# A minibinder against a GreA/GreB C-terminal domain

The target was a Flavobacteriales protein containing the C-terminal domain of the GreA/GreB transcription elongation factors. Its site combined a largely hydrophobic strand surface with neighbouring loops and a short helical stretch.

Target sequence: MKNLKPIILLSEYQELRDLIKRNPNESKQLSEELDRAIVIKEEELNKKIIRVGSEVEFEVVKTKTKMKIQLVLPEESNLKAQKVSIFAPLGTALIGFSENDEVEWDMPGGKMLLKILKVSNEHLEI

The starting binder had 94 residues: GREREREREREREREEERLMFSGGDFDEETLEFLRQEVLKLLLEAHPDQARYIRRHPRRLAAQYMFLAILMVKNQPKKPANVENVLANAKELFQ

This is the structural model for those sequences.
């Protein structure tokens, strides 16, 4: 599907909405993404969905450039350690998508396509 | 009104930028230099979009700058310096 919707666990959706309320200036893009999200229950959760804490390897489709990040809460952001905030545009573009998805990111000069190569969630409690 | 909306948008851009580059290898002076150079390269690569780019110059330049810095982190033989970041930004414009 060309305009994939992010898939978000209900309990995490609620936590993210609370975070957005506390940080309205920094979370506009994330709030818009959550407005279009599909909210699921824990029994529907699979281990390849990108969540807060996920380690994500992806590639820029056009250039085949591969990158690895960990998606984190804003206070944990650290570019040197490749920890990317969910409020940052890249983090917002990735949250709720899955291994093998191709996600779109609107950039000057056109849409940048990111292919999600690997999602590691084994370090997360659920 | 309209003026408050423009002020809120500028605030969101500054906060977004601050979050993107938190904890990185470059100080604020170097980040500003990179932003100016990436903006220049972006305008050179897409002259037909110059008006659009100039409406959101910090945000659009920052997005390419961010990816270019991440690319250096995933290129083990390249040092994290200005020249390599700019080279990566040029690659993304293709």
């Amino acid at each position: 599907m060309k305009n994939l919707k992010p898939i978000i666990l209900l309990s995490e959706y609620q936590e993210l909405r609370d975070l957005i309320k506390r940080n309205p200036n920094e979370s506009k893009q994330l709030s818009e993404e959550l407005d279009r999200a599909i909210v699921i229950k824990e029994e529907e959760l699979n281990k390849k969905i990108i969540r807060v804490g996920s380690e994500v390897e992806f590639e820029v489709v056009k250039t085949k450039t591969k990158m690895k990040i960990q998606l984190v809460l804003p206070e944990e952001s650290n570019l040197k350690a490749q920890k990317v905030s969910i409020f940052a545009p890249l983090g917002t573009a990735l949250i709720g998508f899955s291994e093998n998805d191709e996600v779109e990111w609107d950039m000057p000069g056109g849409k940048m396509l990111l292919k999600i190569l690997k999602v590691s969630n084994e370090h997360l409690e659920i | 009104g309209r003026e408050r909306e423009r002020e809120r948008e500028r605030e969101r851009e500054r906060e977004e930028e601050r979050l993107m580059f938190s904890g990185g290898d470059f100080d604020e002076e170097t980040l500003e230099f990179l932003r100016q150079e990436v903006l220049k390269l972006l305008l050179e690569a897409h002259p037909d979009q110059a008006r659009y780019i100039r409406r959101h110059p910090r945000r659009l330049a920052a997005q390419y700058m961010f990816l270019a810095i991440l690319m250096v982190k995933n290129q083990p033989k390249k040092p994290a310096n200005v020249e390599n970041v700019l080279a990566n930004a040029k690659e993304l414009f293709q």

All structures were modelled, and every effect on binding is a computed estimate that no experiment has tested. Each round applied substitutions to the best design so far, the incumbent.

## Helix 4 and the chain ends

Round 1 combined E11→Y, I69→K and Q94→Y, and was expected to reduce affinity sharply. The complex could not be modelled reliably. Binder I69, in helix 4, had rested against the target's L79, so lysine may have put charge into a hydrophobic contact. Binder E11 had lacked a steady partner, while Q94 had hydrogen-bonded through its backbone to the target's K62.

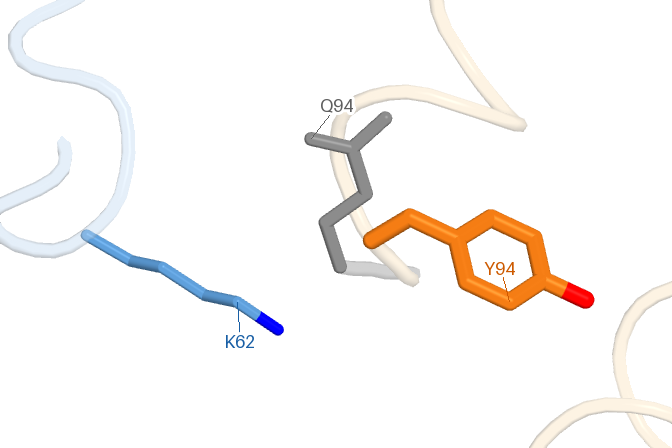
Q94→Y near the target's K62, with the old side chain gray, the new one orange and target residues blue. Here and below, any dashes link polar atoms that lie close in one sampled model; a bond that most other predictions lack is treated as absent in the text.

In round 2, F21→L, Q63→L and L92→D gave what was expected to be a much weaker binder, with no dependable placement. Binder Q63 had lain against the target's W105 and M107, whereas F21 and L92 only grazed its L79 and M112. Losing a polar amide or adding charge near methionine could each have contributed.

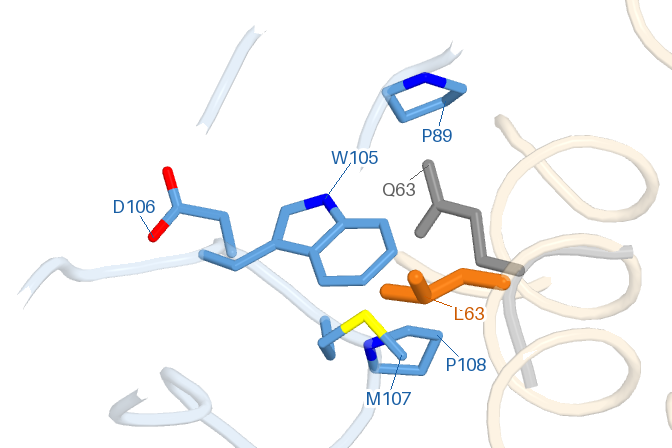
Q63→L, laid onto the earlier pose, near the target's W105, M107 and P108.

G24→L, R59→H and L70→I, in round 3, were expected to reduce affinity. Binder I70 kept leucine's contacts with the target's M67, I69 and L79, and H59 lost a marginal contact. Binder L24 settled against the target's L79, but neighbouring G23 lost its backbone hydrogen bond to the target's K80. Despite new hydrogen bonds elsewhere, the loop may have suffered from losing a flexible glycine.

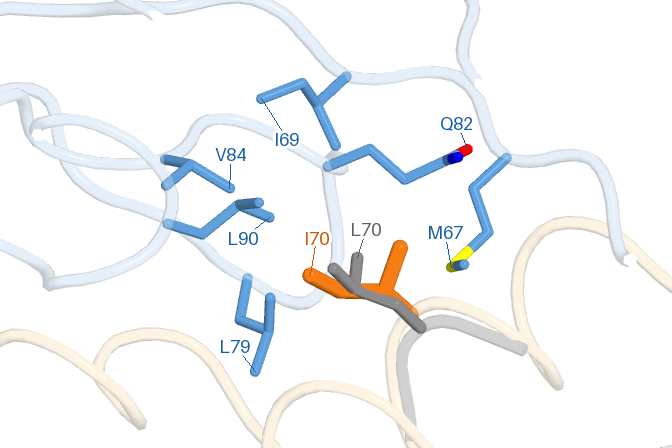
L70→I among the target's M67, I69 and L79.

Round 4 paired L70→Y with N74→L, and a large loss of affinity was expected. No pose was trustworthy. Tyrosine may have been too bulky for binder position 70, and leucine could not reproduce the hydrogen bond from binder N74 to the target's K68 backbone.

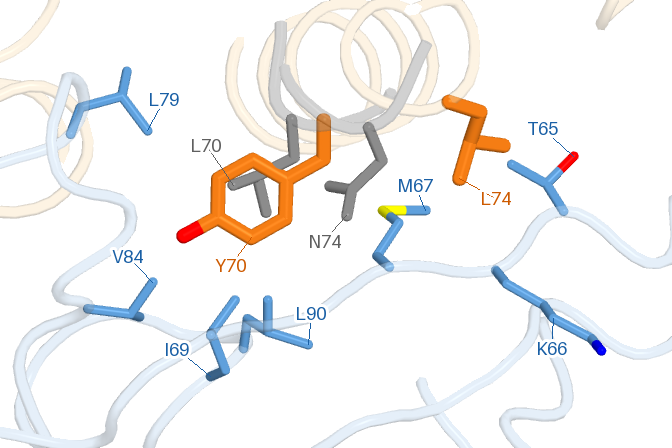
L70→Y and N74→L, laid onto the earlier pose, near the target's M67, I69 and L79.

The round 5 variant, carrying E16→R, Y64→F and N74→K, was expected to be a weaker binder. Its placement was uncertain. Phenylalanine lacked the hydroxyl with which binder Y64 could bond to the target's P108 backbone, and N74 was again replaced; E16 had only brushed the target's Q29.

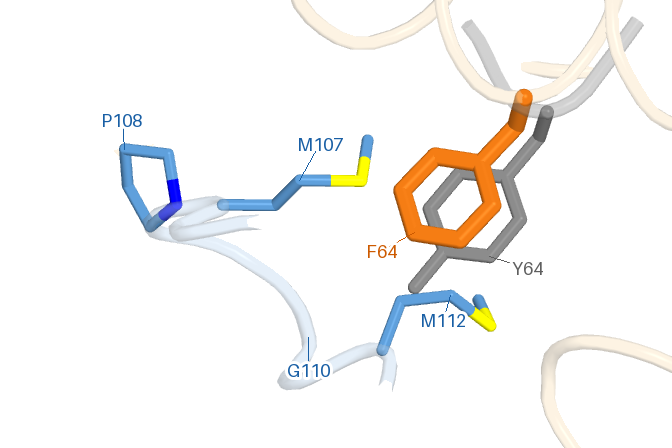
Y64→F near the target's M107 and P108.

## Helix 1 and the contacts around the target's P108

Round 6 introduced L19→E, Q49→N and K90→E, which were expected to reduce affinity. In helix 1, binder L19 had lain against the target's E26 and F87; glutamate withdrew from both, plausibly repelled by E26. The shorter binder N49 lost the hydrogen bond to the target's G109 backbone. Position 90 had no steady contact either way.

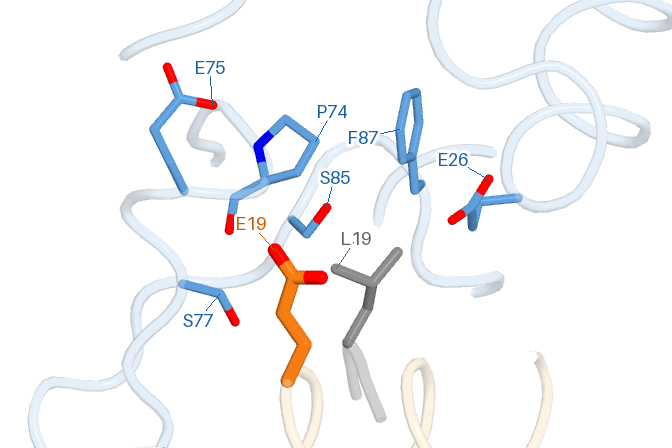
L19→E near the target's E26, S77 and F87.

With L19→F, Q49→M and Q94→Y, round 7 was expected to leave affinity essentially unchanged, and the starting design remained the incumbent. Binder F19 preserved leucine's contacts, M49 traded a hydrogen bond for packing against the target's G109, and Y94 kept its backbone bond. This tolerance of Y94 pointed to E11→Y or I69→K as the trouble in round 1.

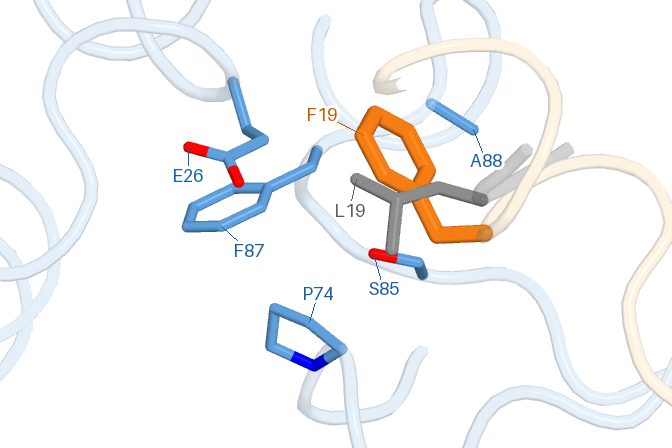
L19→F beside the target's E26 and F87.

H46→Y and A62→S were expected to enhance affinity in round 8, and both entered the incumbent. At binder loop position 46, histidine had touched the target's G109, while tyrosine also reached P108, a suitable partner for an aromatic ring. Binder S62 made no steady contact, and N74 gained a hydrogen bond to the target's Q82. Neither substitution was tested alone.

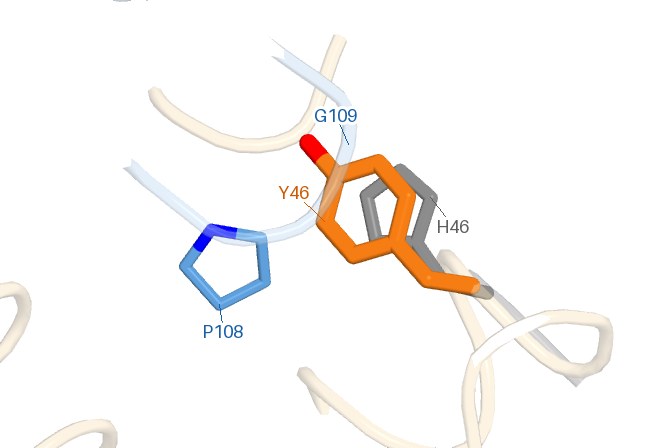
H46→Y beside the target's P108 and G109.

## The patch around the target's L79 and the interface rim

Round 9 brought R12→Y, F66→Y and F93→H, with little expected effect on affinity, and was not retained. Binder Y12 still met the target's N25, and H93 remained marginal. Binder Y66 kept the contacts with the target's L79, V84 and L90, suggesting room for a hydroxyl.

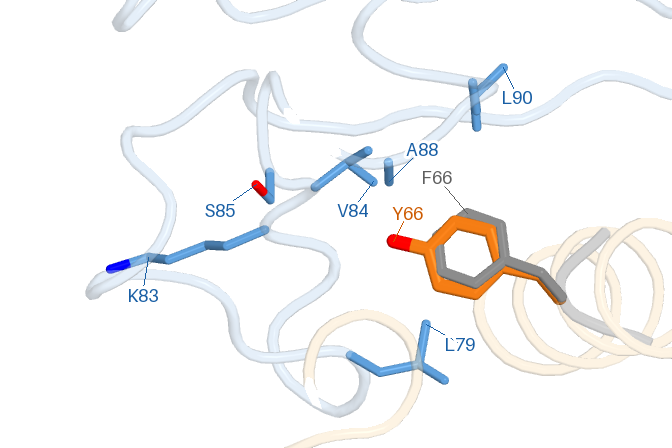
F66→Y near the target's L79, V84 and L90.

A far weaker binder was expected from G23→K, L70→A and F93→L in round 10. The model offered no reliable pose. Alanine probably left a gap where binder L70 had met the target's I69, L79 and V84, and replacing G23 may have disturbed backbone pairing with the target's K80.

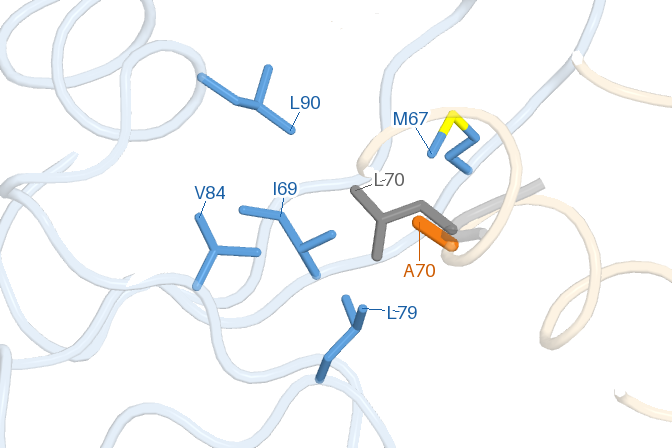
L70→A near the target's I69, L79 and V84.

In round 11, E15→R, I53→A and L60→F were expected to keep affinity about level, so the incumbent stood. Binder R15 removed a like-charge pairing with the target's E26 but scarcely touched it. Binder F60 stayed on the target's P108, a contact that positions 53 and 42 lost and Y52 gained. These changes may have cancelled.

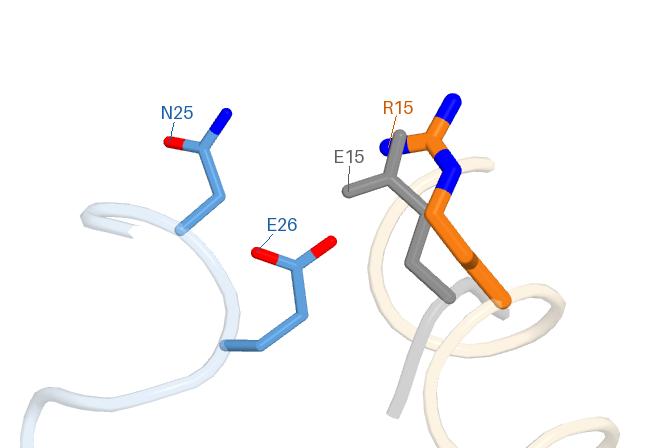
E15→R near the target's N25 and E26.

## The target's P108–G109 loop and the binder's periphery

Round 12 joined Y46→T to Y64→F and was expected to reduce affinity greatly. The pose became unreliable. Both binder tyrosines had contacted the target's P108, so removing one ring and the other's hydroxyl may have undermined the hold on this loop.

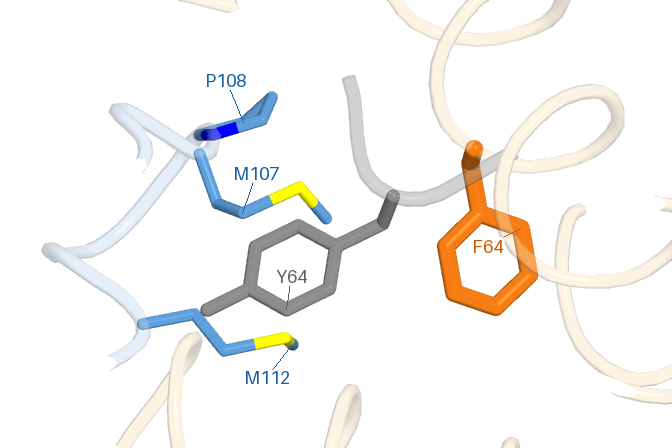
Y64→F near the target's M107, P108 and M112.

F21→M, F93→E and Q94→D, in round 13, were expected to make a much weaker binder. No convincing complex emerged. Binder F21 and F93 had only skimmed the target, and Q94 had bonded through its backbone, so the contacts explained little. The phenylalanines may have supported the binder's own fold.

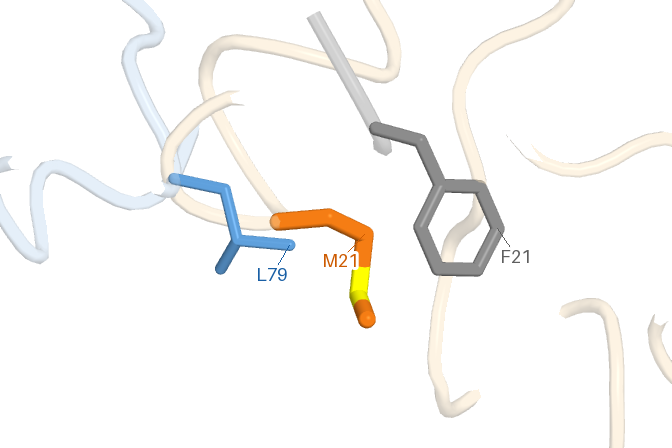
F21→M, laid onto the earlier pose, near the target's L79.

Round 14 combined Y46→H with P79→G; no appreciable change in affinity was expected, and the incumbent stayed. Binder H46 retained the target's G109 but lost P108, while position 79 remained outside the interface. This cast doubt on crediting tyrosine alone for round 8.

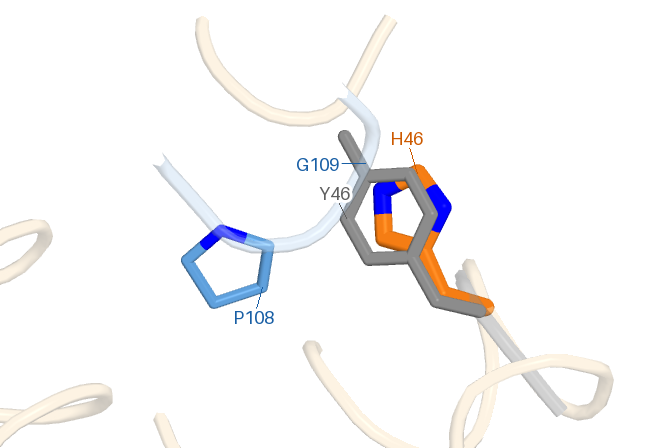
Y46→H beside the target's P108 and G109.

For Y46→T with M71→I, in round 15, a steep fall in affinity was expected. The binder could not be placed with confidence. Binder M71 had reached the target's T65 and M67, which branched isoleucine might fit poorly. However, T46 was shared with round 12, suggesting that position 46 preferred a ring.

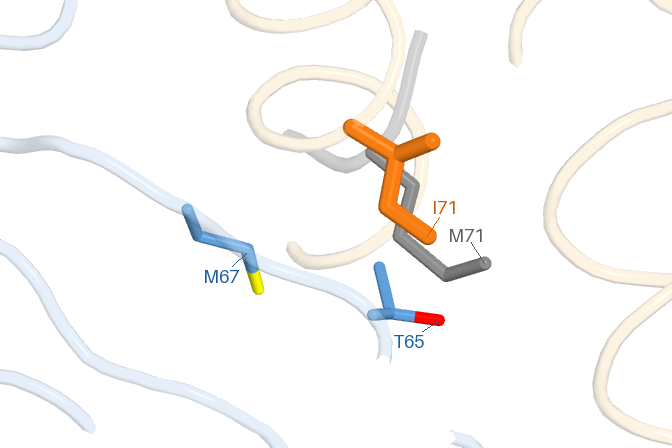
M71→I near the target's T65 and M67.

## Helix 4 beside the target's W105 and P108

Round 16 introduced L60→W, A80→M and L92→V, giving an expected stronger binder that became the incumbent. Binder L60 had touched the target's P108; the broad tryptophan ring covered G109 too. Binder Y64 bonded to the target's G109 backbone and Q63 gained P108, although L42 and I53 lost it. With M80 making no steady contact and V92 only grazing the target's M112, tryptophan was the likeliest contributor, though it was not isolated.

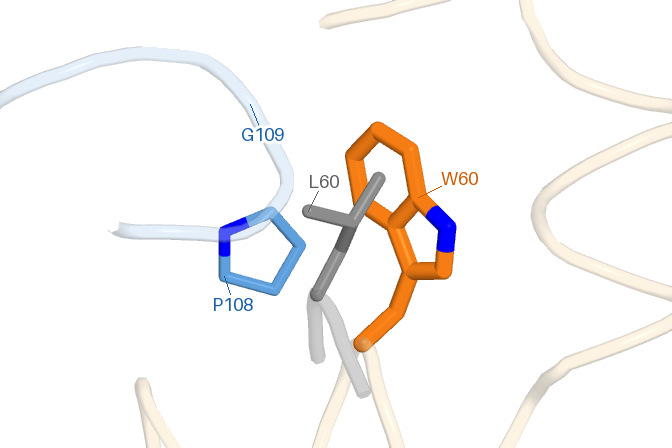
L60→W beside the target's P108 and G109.

W60→L, F66→V and V72→A were expected to reduce affinity in round 17. Binder positions 60 and 64 lost their hold on the target's G109, though Q49 and I53 gained contact with P108. Binder V66 kept only the target's L79, giving up V84, L90 and W105. Position 72 stayed outside the interface.

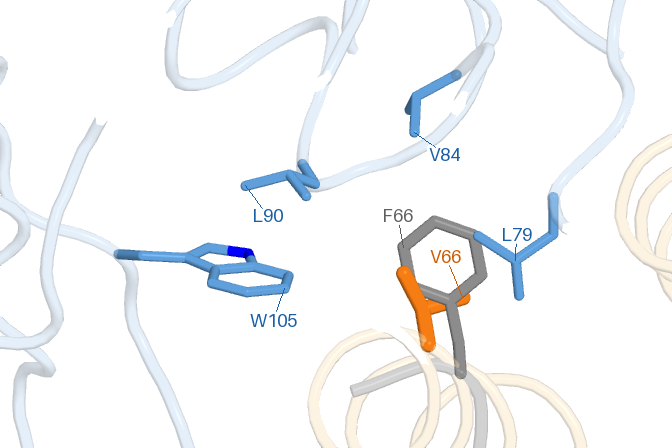
F66→V near the target's L79, V84, L90 and W105.

In round 18, L31→I, F66→V and K90→E were expected to enhance affinity, and all were carried forward. Binder V66 touched the target's L79 and W105 but lost V84 and L90, while I31 and E90 had no steady partners. The contacts did not explain the gain. Valine was evidently acceptable here, making the loss of W60 a more plausible cause of the decline in round 17.

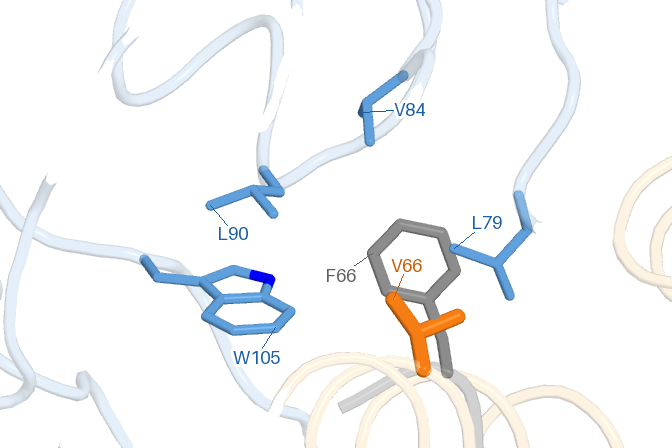
F66→V near the target's L79, V84, L90 and W105.

## The interface as a whole

The round 18 design was the best overall, with a confidently modelled interface, and was expected to be a far stronger binder than the start. It carried L31→I, H46→Y, L60→W, A62→S, F66→V, A80→M, K90→E and L92→V.

Final sequence: GREREREREREREREEERLMFSGGDFDEETIEFLRQEVLKLLLEAYPDQARYIRRHPRRWASQYMVLAILMVKNQPKKPMNVENVLANAEEVFQ

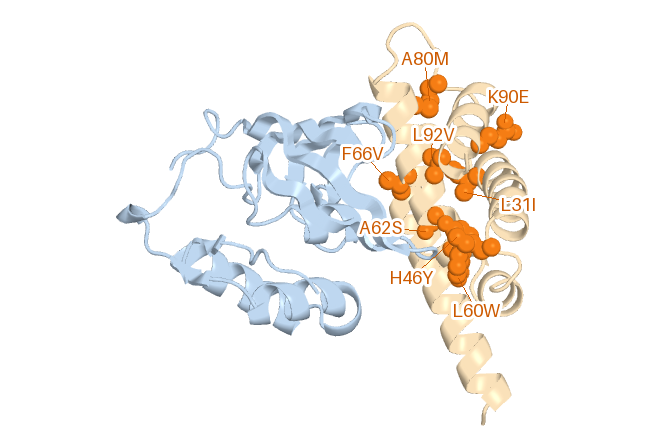
The final complex, with the target pale blue, the binder pale orange and side chains differing from the start as orange spheres.

The predictions favored an interface carried by binder helix 4, although grouped substitutions left individual preferences inferential. Binder L67, I69, L70 and M71 supplied hydrophobic side chains to the surface formed by the target's T65, M67, I69, L79, W105 and M112. Binder position 66 accepted either an aromatic ring or valine. Around the target's P108–G109 loop, the favored binder residues were tryptophan at 60, tyrosine at 64 for packing and hydrogen bonding, and tyrosine or histidine at 46. Polar Q63, K73 and N74 completed the helix's contacts.

The predictions argued against reshaping binder L70, removing the Y64 hydroxyl, placing threonine at 46, or introducing charge at 19 or 69. They also favored keeping F21, Q63, M71, N74 and the loop glycines G23 and G24, since every variant replacing them was expected to bind more weakly.